Engineer: What is the target?

Analyst: A CENP-V/GFA domain-containing protein from Parerythrobacter, possibly just one domain of it. The site is a largely nonpolar patch of strands and loops.

Engineer: The target sequence is: MSYVCSKPPVWSCSCHCKACQKLSGAPFVSAFSVPSASVEISGETISFTRESDAGNRVRTSSCAHCGTRVFAQSDGAKHLINIFAGTLSDPSGFRPVSNVYLSEAASWIDPPEADFNFPGMPAA

The starting binder, a nanobody, is: QVQLQESGGGLVQAGGSLRLSCAASGITDDNRIGAWYRQTPGKQRERIAIIFVFGFINYVDSVKGRFTISRDDAKNTMYLQMNSLIPEDTAVYYCNLQLLTLVGTDHFWGRGTQVTVSS

Modelled complex:
């Protein structure tokens, strides 16, 4: 499967929540958010749905051929799609603007450098 | 090219109010963060209010409850309502626009507007 995105990101983050740790088997997951309408997805995917700590359903989609996790969508923000940064053709330049859920971060790793650092989601 | 213009500064008595405006031109994207900074002589520029792309808002403690940041996307204008002003609020106020990209954030700044609060 493949995807094409026609618009720049509206947000980007490294998410340290326990669910993202379990999902990836890694200390955090880095992703960027784009309008759902700006993404065309081609090929077969397999998907699994979970409930987030905020009570939203989150659907994570993987390539049916190779198993690579590519994107996730939350019913709390249906107009957006979150693309895992490691799936970029050239991820070496990726610079997420934020760390989220630092209160749940793994103690054995330093978070990536980012402009904004939140203990949970960005909130008042 | 992105250009920012602040307005609404000036001299005001302690306890008074001012509303700053930041008009933006040259913007082609909706994926932006808006912020207000202020600077007093000899000190570093301090971010005092920020409004994120999802509408979340943060303030530094010294202005919470007195200042309100807002944005009118149709007019490409950001505002700072400043109430209950005190002499310590005297500073040059700058608007800041941040455009997100995959490789980082592009920052744009206004020229600044002076706010002077007399006792």
């Amino acid at each position: 499967m493949s995807y094409v995105c026609s618009k720049p990101p509206v947000w980007s983050c490294s998410c340290h929540c326990k669910a993202c740790q379990k999902l990836s088997g890694a200390p955090f997951v880095s992703a960027f958010s784009v309008p759902s309408a700006s993404v065309e997805i081609s090929g077969e995917t397999i998907s699994f749905t979970r409930e987030s700590d905020a009570g939203n359903r989150v659907r994570t989609s993987s390539c049916a051929h190779c198993g690579t996790r590519v994107f996730a969508q939350s019913d709390g923000a249906k107009h957006l799609i979150n693309i895992f940064a490691g799936t970029l053709s050239d991820p070496s330049g990726f610079r997420p603007v934020s760390n989220v859920y630092l209160s749940e971060a793994a103690s054995w790793i330093d978070p990536p450098e980012a402009d904004f650092n939140f203990p949970g989601m960005p909130a008042a | 090219q992105v250009q920012l213009q602040e307005s609404g500064g000036g001299l005001v008595q302690a306890g008074g109010s001012l509303r700053l405006s930041c008009a933006a031109s040259g913007i082609t994207d909706d994926n932006r963060i808006g912020a207000w900074y202020r600077q007093t002589p000899g000190k570093q520029r301090e971010r005092i209010a920020i409004i994120f792309v999802f509408g979340f808002i943060n303030y530094v403690d010294s202005v919470k409850g007195r200042f309100t940041i807002s944005r009118d996307d149709a007019k490409n204008t950001m505002y700072l309502q400043m109430n209950s002003l005190i002499p310590e609020d005297t500073a040059v106020y700058y608007c800041n626009l941040q455009l997100l990209t995959l490789v980082g954030t592009d920052h744009f700044w206004g020229r600044g507007t002076q706010v002077t609060v007399s006792s």

Analyst: Numbering is sequential along each chain, with no antibody scheme. All structures and outcomes here are computed, not measured.

Engineer: Binder F56, in CDR2, rests on target P122 and A123, and V103, in CDR3, on target G93. Is F56→S with V103→S positive, negative or null for affinity?

Analyst: Null, by prediction, so neither is kept. S56 retains both contacts while S103 only grazes the target, suggesting neither larger side chain is essential here.

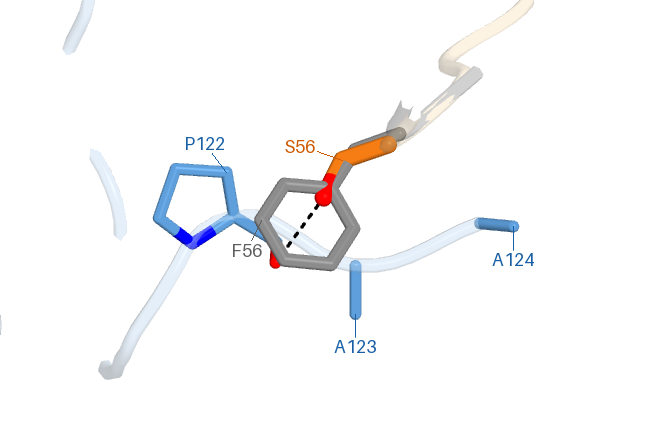
F56→S beside target P122, A123 and A124, with the old side chain gray, the new one orange and target residues blue. The close-ups each come from a single predicted structure, whose polar contacts are dashed; the text goes by what most predictions agree on, which may be fewer bonds.

Engineer: In CDR2, V53 touches target W11, and F54 touches V10, W11 and L80. In CDR3, T105 brushes target V97 and D115. Imagine V53→Y, F54→W and T105→L: how does affinity compare?

Analyst: Predicted affinity is higher, and all three carry forward. Y53 hydrogen-bonds to the target's V10 backbone, W54 lies against W11 and P122, and L105 against V97, D115 and F116. Larger side chains may cover more nonpolar surface, though the credit is shared.

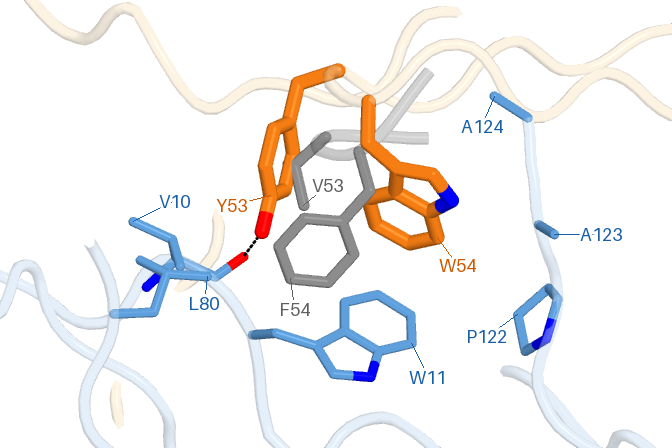
F54→W and V53→Y near target V10, W11, L80 and P122.

Engineer: Alongside those W54 and L105 contacts, binder F56 now meets target F118, P122 and A123. How would you classify W54→V, F56→M and L105→N?

Analyst: Strongly affinity-reducing in the prediction. V54 hardly reaches target L80, M56 shifts to W11, M121 and P122, and N105 hydrogen-bonds to D115. That bond probably cannot replace the lost ring and leucine packing.

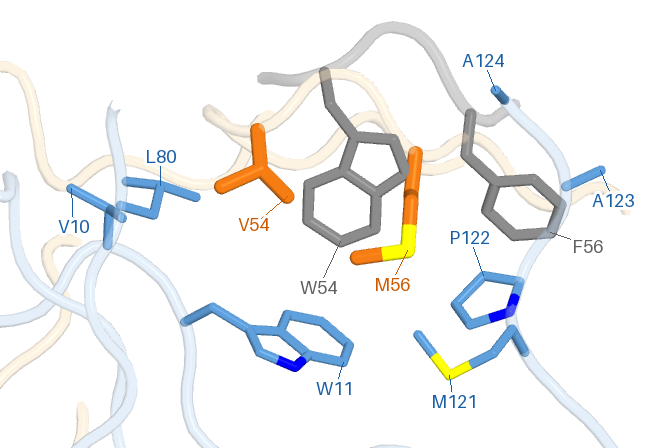
F56→M and W54→V near target W11, L80, M121 and P122.

Engineer: Binder L102, in CDR3, nestles against target P9, F32 and F94 and forms a backbone hydrogen bond with R95. Does L102→N impair binding?

Analyst: Yes, predicted binding is severely impaired, and no reliable pose emerges. Asparagine is similar in size but polar, likely a poor match for those nonpolar rings.

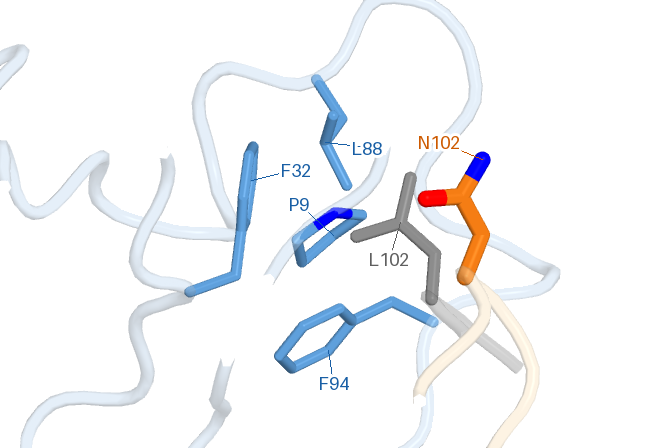
L102→N near target P9, F32, L88 and F94.

Engineer: Binder Y53 bonds to target V10, and L105 covers V97, D115 and F116. Real talk, is Y53→N with L105→F bad news?

Analyst: Yes, predicted binding suffers badly. The mutant's placement is uncertain, so lost packing at 53 and crowding at 105 are only possibilities.

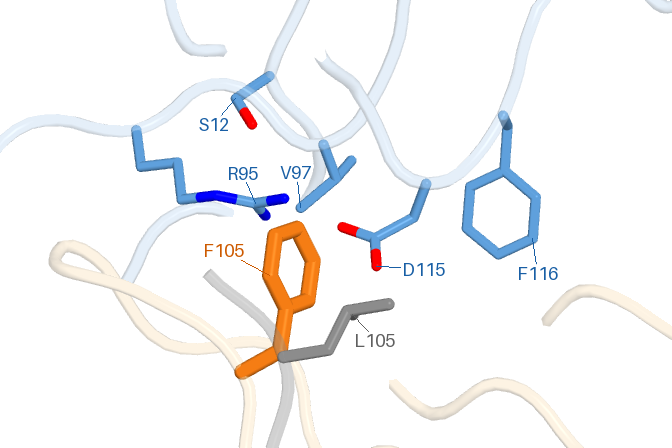
L105→F, laid onto the earlier design's pose, near target V97, D115 and F116.

Engineer: Binder N31, in CDR1, touches target V10. How does N31→Y rank against the best design so far?

Analyst: Above it in predicted binding, so it stays. Y31 makes no lasting contact, and binder Y53 loses its hydrogen bond. The contacts don't explain the gain.

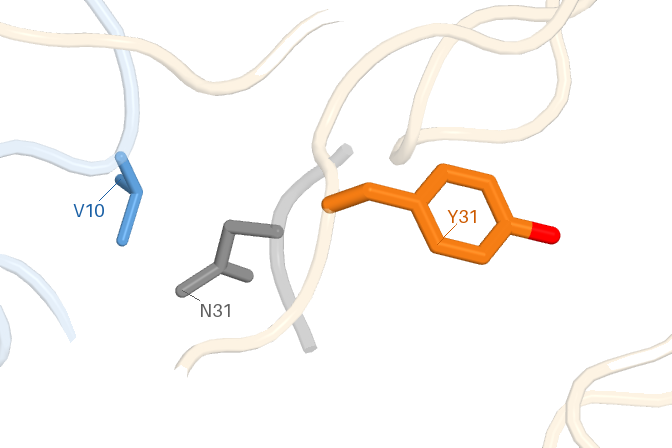
N31→Y near target V10.

Engineer: Binder R32, in CDR1, has no stable contact, L102 meets target P9, F32 and F94, and V103 meets G93. How do you rate R32→Y, L102→P and V103→I?

Analyst: Negative, the prediction says. Y32 stays free and I103 keeps target G93. P102 preserves the backbone bond to target R95 but loses leucine's packing, the likeliest cost.

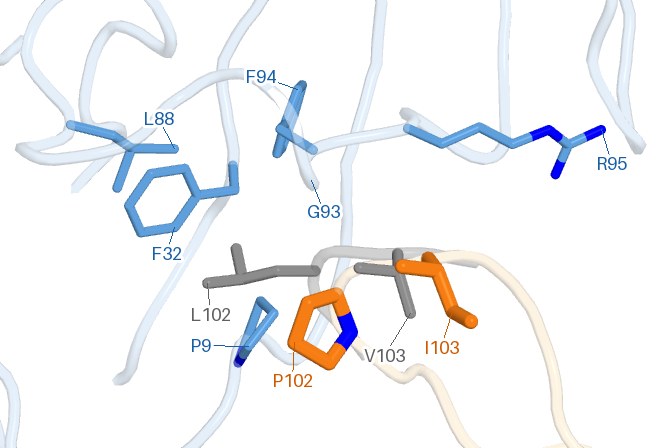
L102→P and V103→I near target P9, F32, G93 and F94.

Engineer: Binder Y53 now touches target V10 and W11. In CDR3, L100 touches both plus V97, and G104 skims R95 and V97. Suppose a mutant differs only by Y53→L, L100→I and G104→M?

Analyst: Expect much lower affinity. With no dependable pose, the cause is open: perhaps the missing ring, or a side chain where glycine left room.

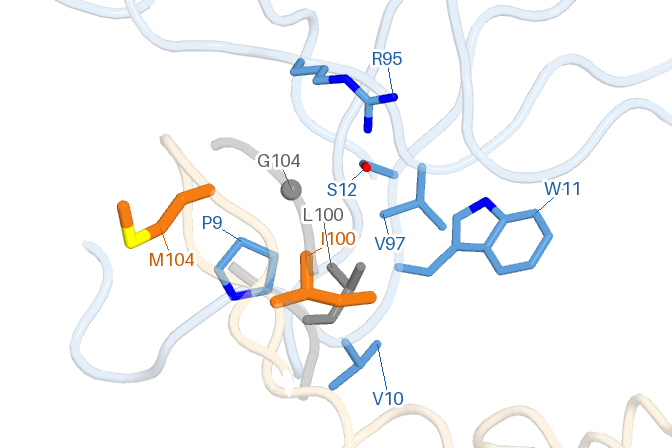
L100→I and G104→M near target V10, W11, R95 and V97.

Engineer: From those same Y53 and L105 contacts, is Y53→R with L105→E enhancing, reducing or neutral?

Analyst: Sharply reducing, as modelled, with no trustworthy pose. Both put charge against nonpolar surface, and glutamate may also repel target D115.

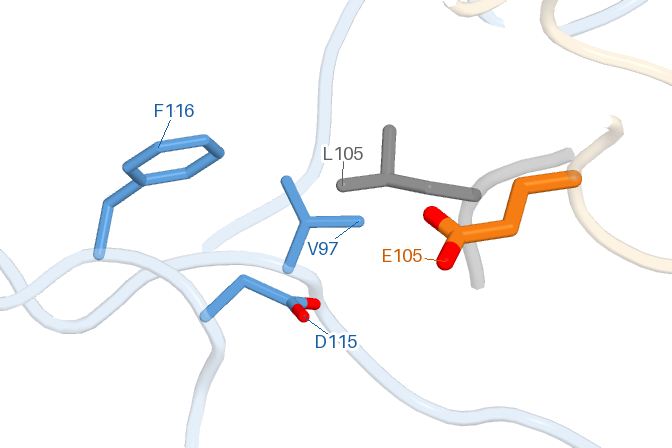
L105→E, laid onto the earlier design's pose, near target V97, D115 and F116.

Engineer: Binder I33, in CDR1, touches target W11 and F116, the latter shared with L105. Do I33→L and L105→M hurt binding?

Analyst: Yes, computed binding drops. L33 keeps both partners, while M105 holds target V97 and F116 but loses D115. Both remain nonpolar, so shape may matter.

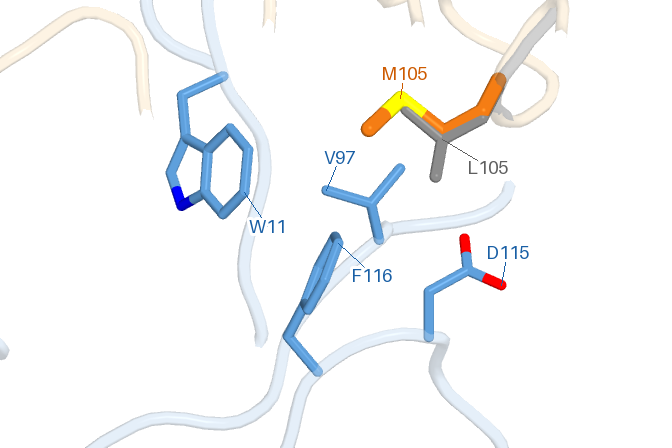
L105→M near target W11, V97, D115 and F116.

Engineer: Binder R32 is unengaged, and L100 spans target V10, W11 and V97. Are R32→D and L100→I bad news?

Analyst: No, the prediction is neutral, and neither is kept. D32 stays unengaged and I100 loses target V97. Binder Y53 and G104 gain hydrogen bonds to the target backbone, possibly compensating.

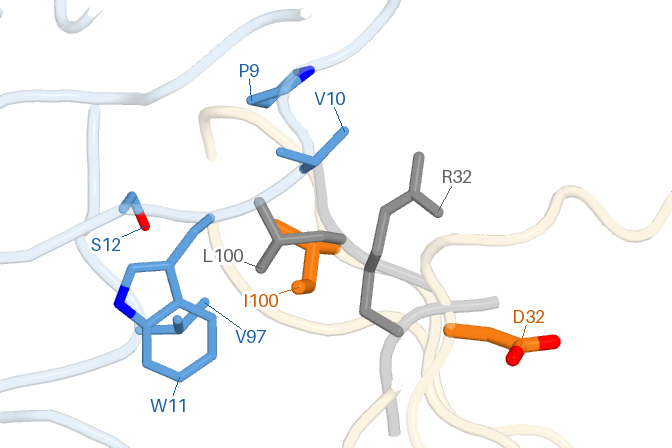
L100→I and R32→D near target V10, W11 and V97.

Engineer: Binder Y53 covers target V10 and W11, F56 covers F118, P122 and A123, and G104 skims R95 and V97. Where do Y53→P, F56→I and G104→I rank?

Analyst: Far below the best design so far in predicted binding, with the pose unresolved. Two aromatic rings go and the glycine gains bulk; any of these could contribute.

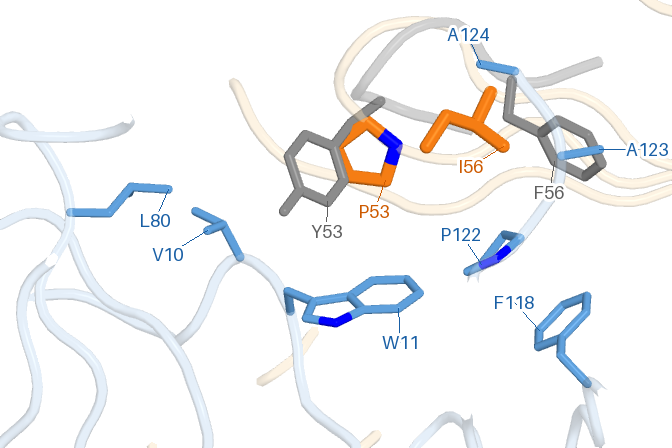
F56→I and Y53→P near target V10, W11, F118 and P122.

Engineer: Given those F56 contacts, how do you rate F56→V alone?

Analyst: Negative for predicted affinity. V56 touches only target A123 and A124, and binder W54 loses a hydrogen bond to the P122 backbone. Since serine was tolerated earlier, valine's branching or the changed neighbours may matter more than size.

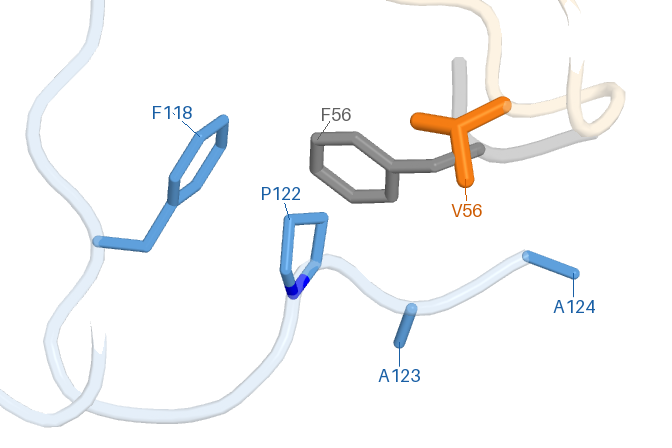
F56→V near target F118, P122, A123 and A124.

Engineer: Binder R32 lacks a steady partner, and G55, in CDR2, just brushes target A124. Picture R32→I with G55→A: what happens to affinity?

Analyst: It is predicted to be far lower. Neither gains a contact, but binder Y53 loses target W11 and W54 loses its P122 bond. The loop may need glycine's flexibility, though I32 could contribute.

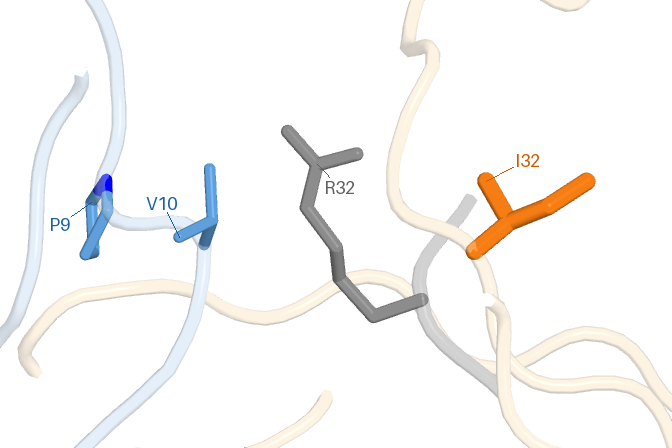
R32→I near target P9 and V10.

Engineer: Binder Y53, W54 and F56 together cover target V10, W11, F118, P122 and A123. Classify Y53→P, W54→F and F56→S.

Analyst: Affinity-reducing, by prediction. P53 touches target W11, F54 moves to L80, and S56 hydrogen-bonds to the P122 and A123 backbone. Those bonds apparently don't offset the reduced aromatic coverage.

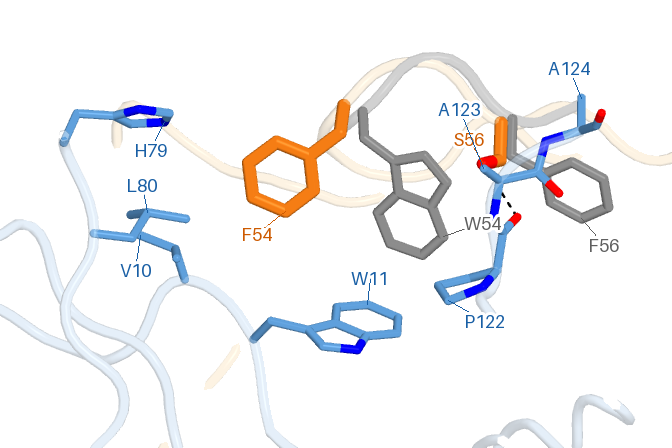
F56→S and W54→F near target W11, L80, P122 and A123.

Engineer: Binder V103 touches target G93, and L105 touches V97, D115 and F116. Do V103→R and L105→P impair binding?

Analyst: No, predicted binding improves, and both are kept. R103 retains target G93, P105 retains V97 and D115, and binder D29 gains P8. Proline may stiffen CDR3 usefully, but neither mutation is isolated.

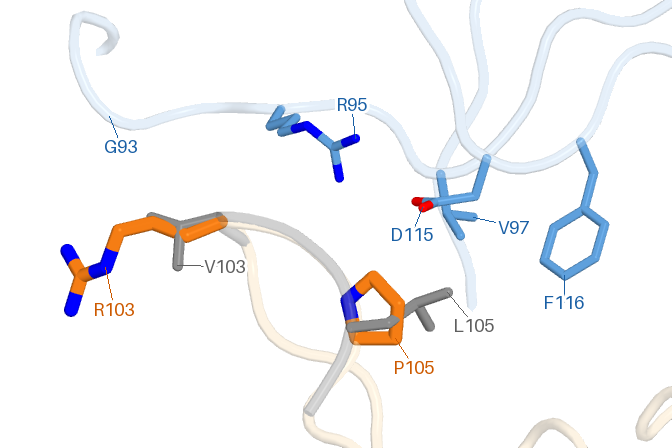
L105→P and V103→R near target G93, R95, V97 and D115.

Engineer: Binder L100 now meets target P9, W11 and V97. Is L100→A bad news?

Analyst: Yes, modelled binding suffers. A100 touches only target V10, probably being too short to bridge W11 and V97.

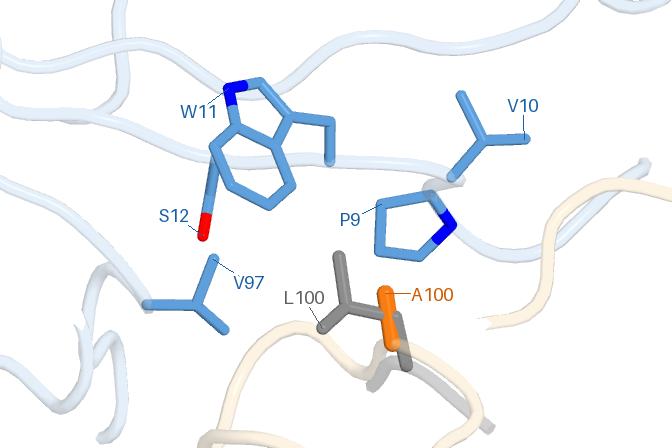
L100→A near target P9, V10, W11 and V97.

Engineer: Which design is best overall?

Analyst: The one carrying N31→Y, V53→Y, F54→W, V103→R and T105→P, with a confidently modelled interface and far better predicted binding than the start: QVQLQESGGGLVQAGGSLRLSCAASGITDDYRIGAWYRQTPGKQRERIAIIFYWGFINYVDSVKGRFTISRDDAKNTMYLQMNSLIPEDTAVYYCNLQLLTLRGPDHFWGRGTQVTVSS

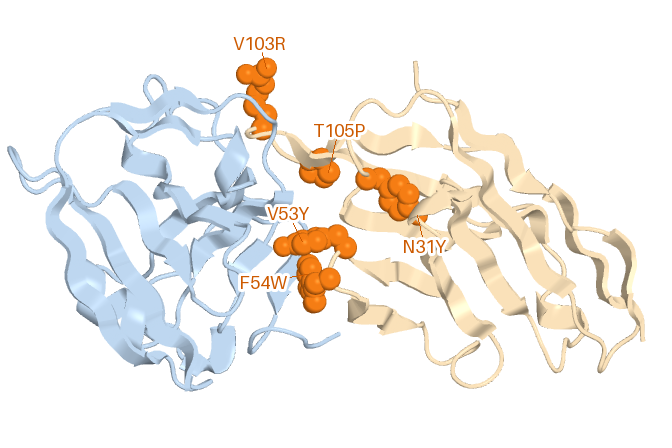
The final complex, with the target pale blue, the binder pale orange and side chains that differ from the start as orange spheres.

Engineer: What does this target want from a binder?

Analyst: The predictions favor nonpolar coverage. Binder I33, I50 and F52 gather around target F116, while aromatic F52, Y53, W54 and F56 span V10, W11, F118 and P122. CDR3 does best with leucine at 102 against target P9, F32 and F94, and leucine or perhaps isoleucine at 100 against W11. They also favor tyrosine at 31, for unclear reasons, and arginine at 103 paired with proline at 105.

They disfavor asparagine at 102, alanine at 100 and valine at 56. Replacing Y53, W54, G55 or G104 also looks risky, though that evidence comes only from combined mutations.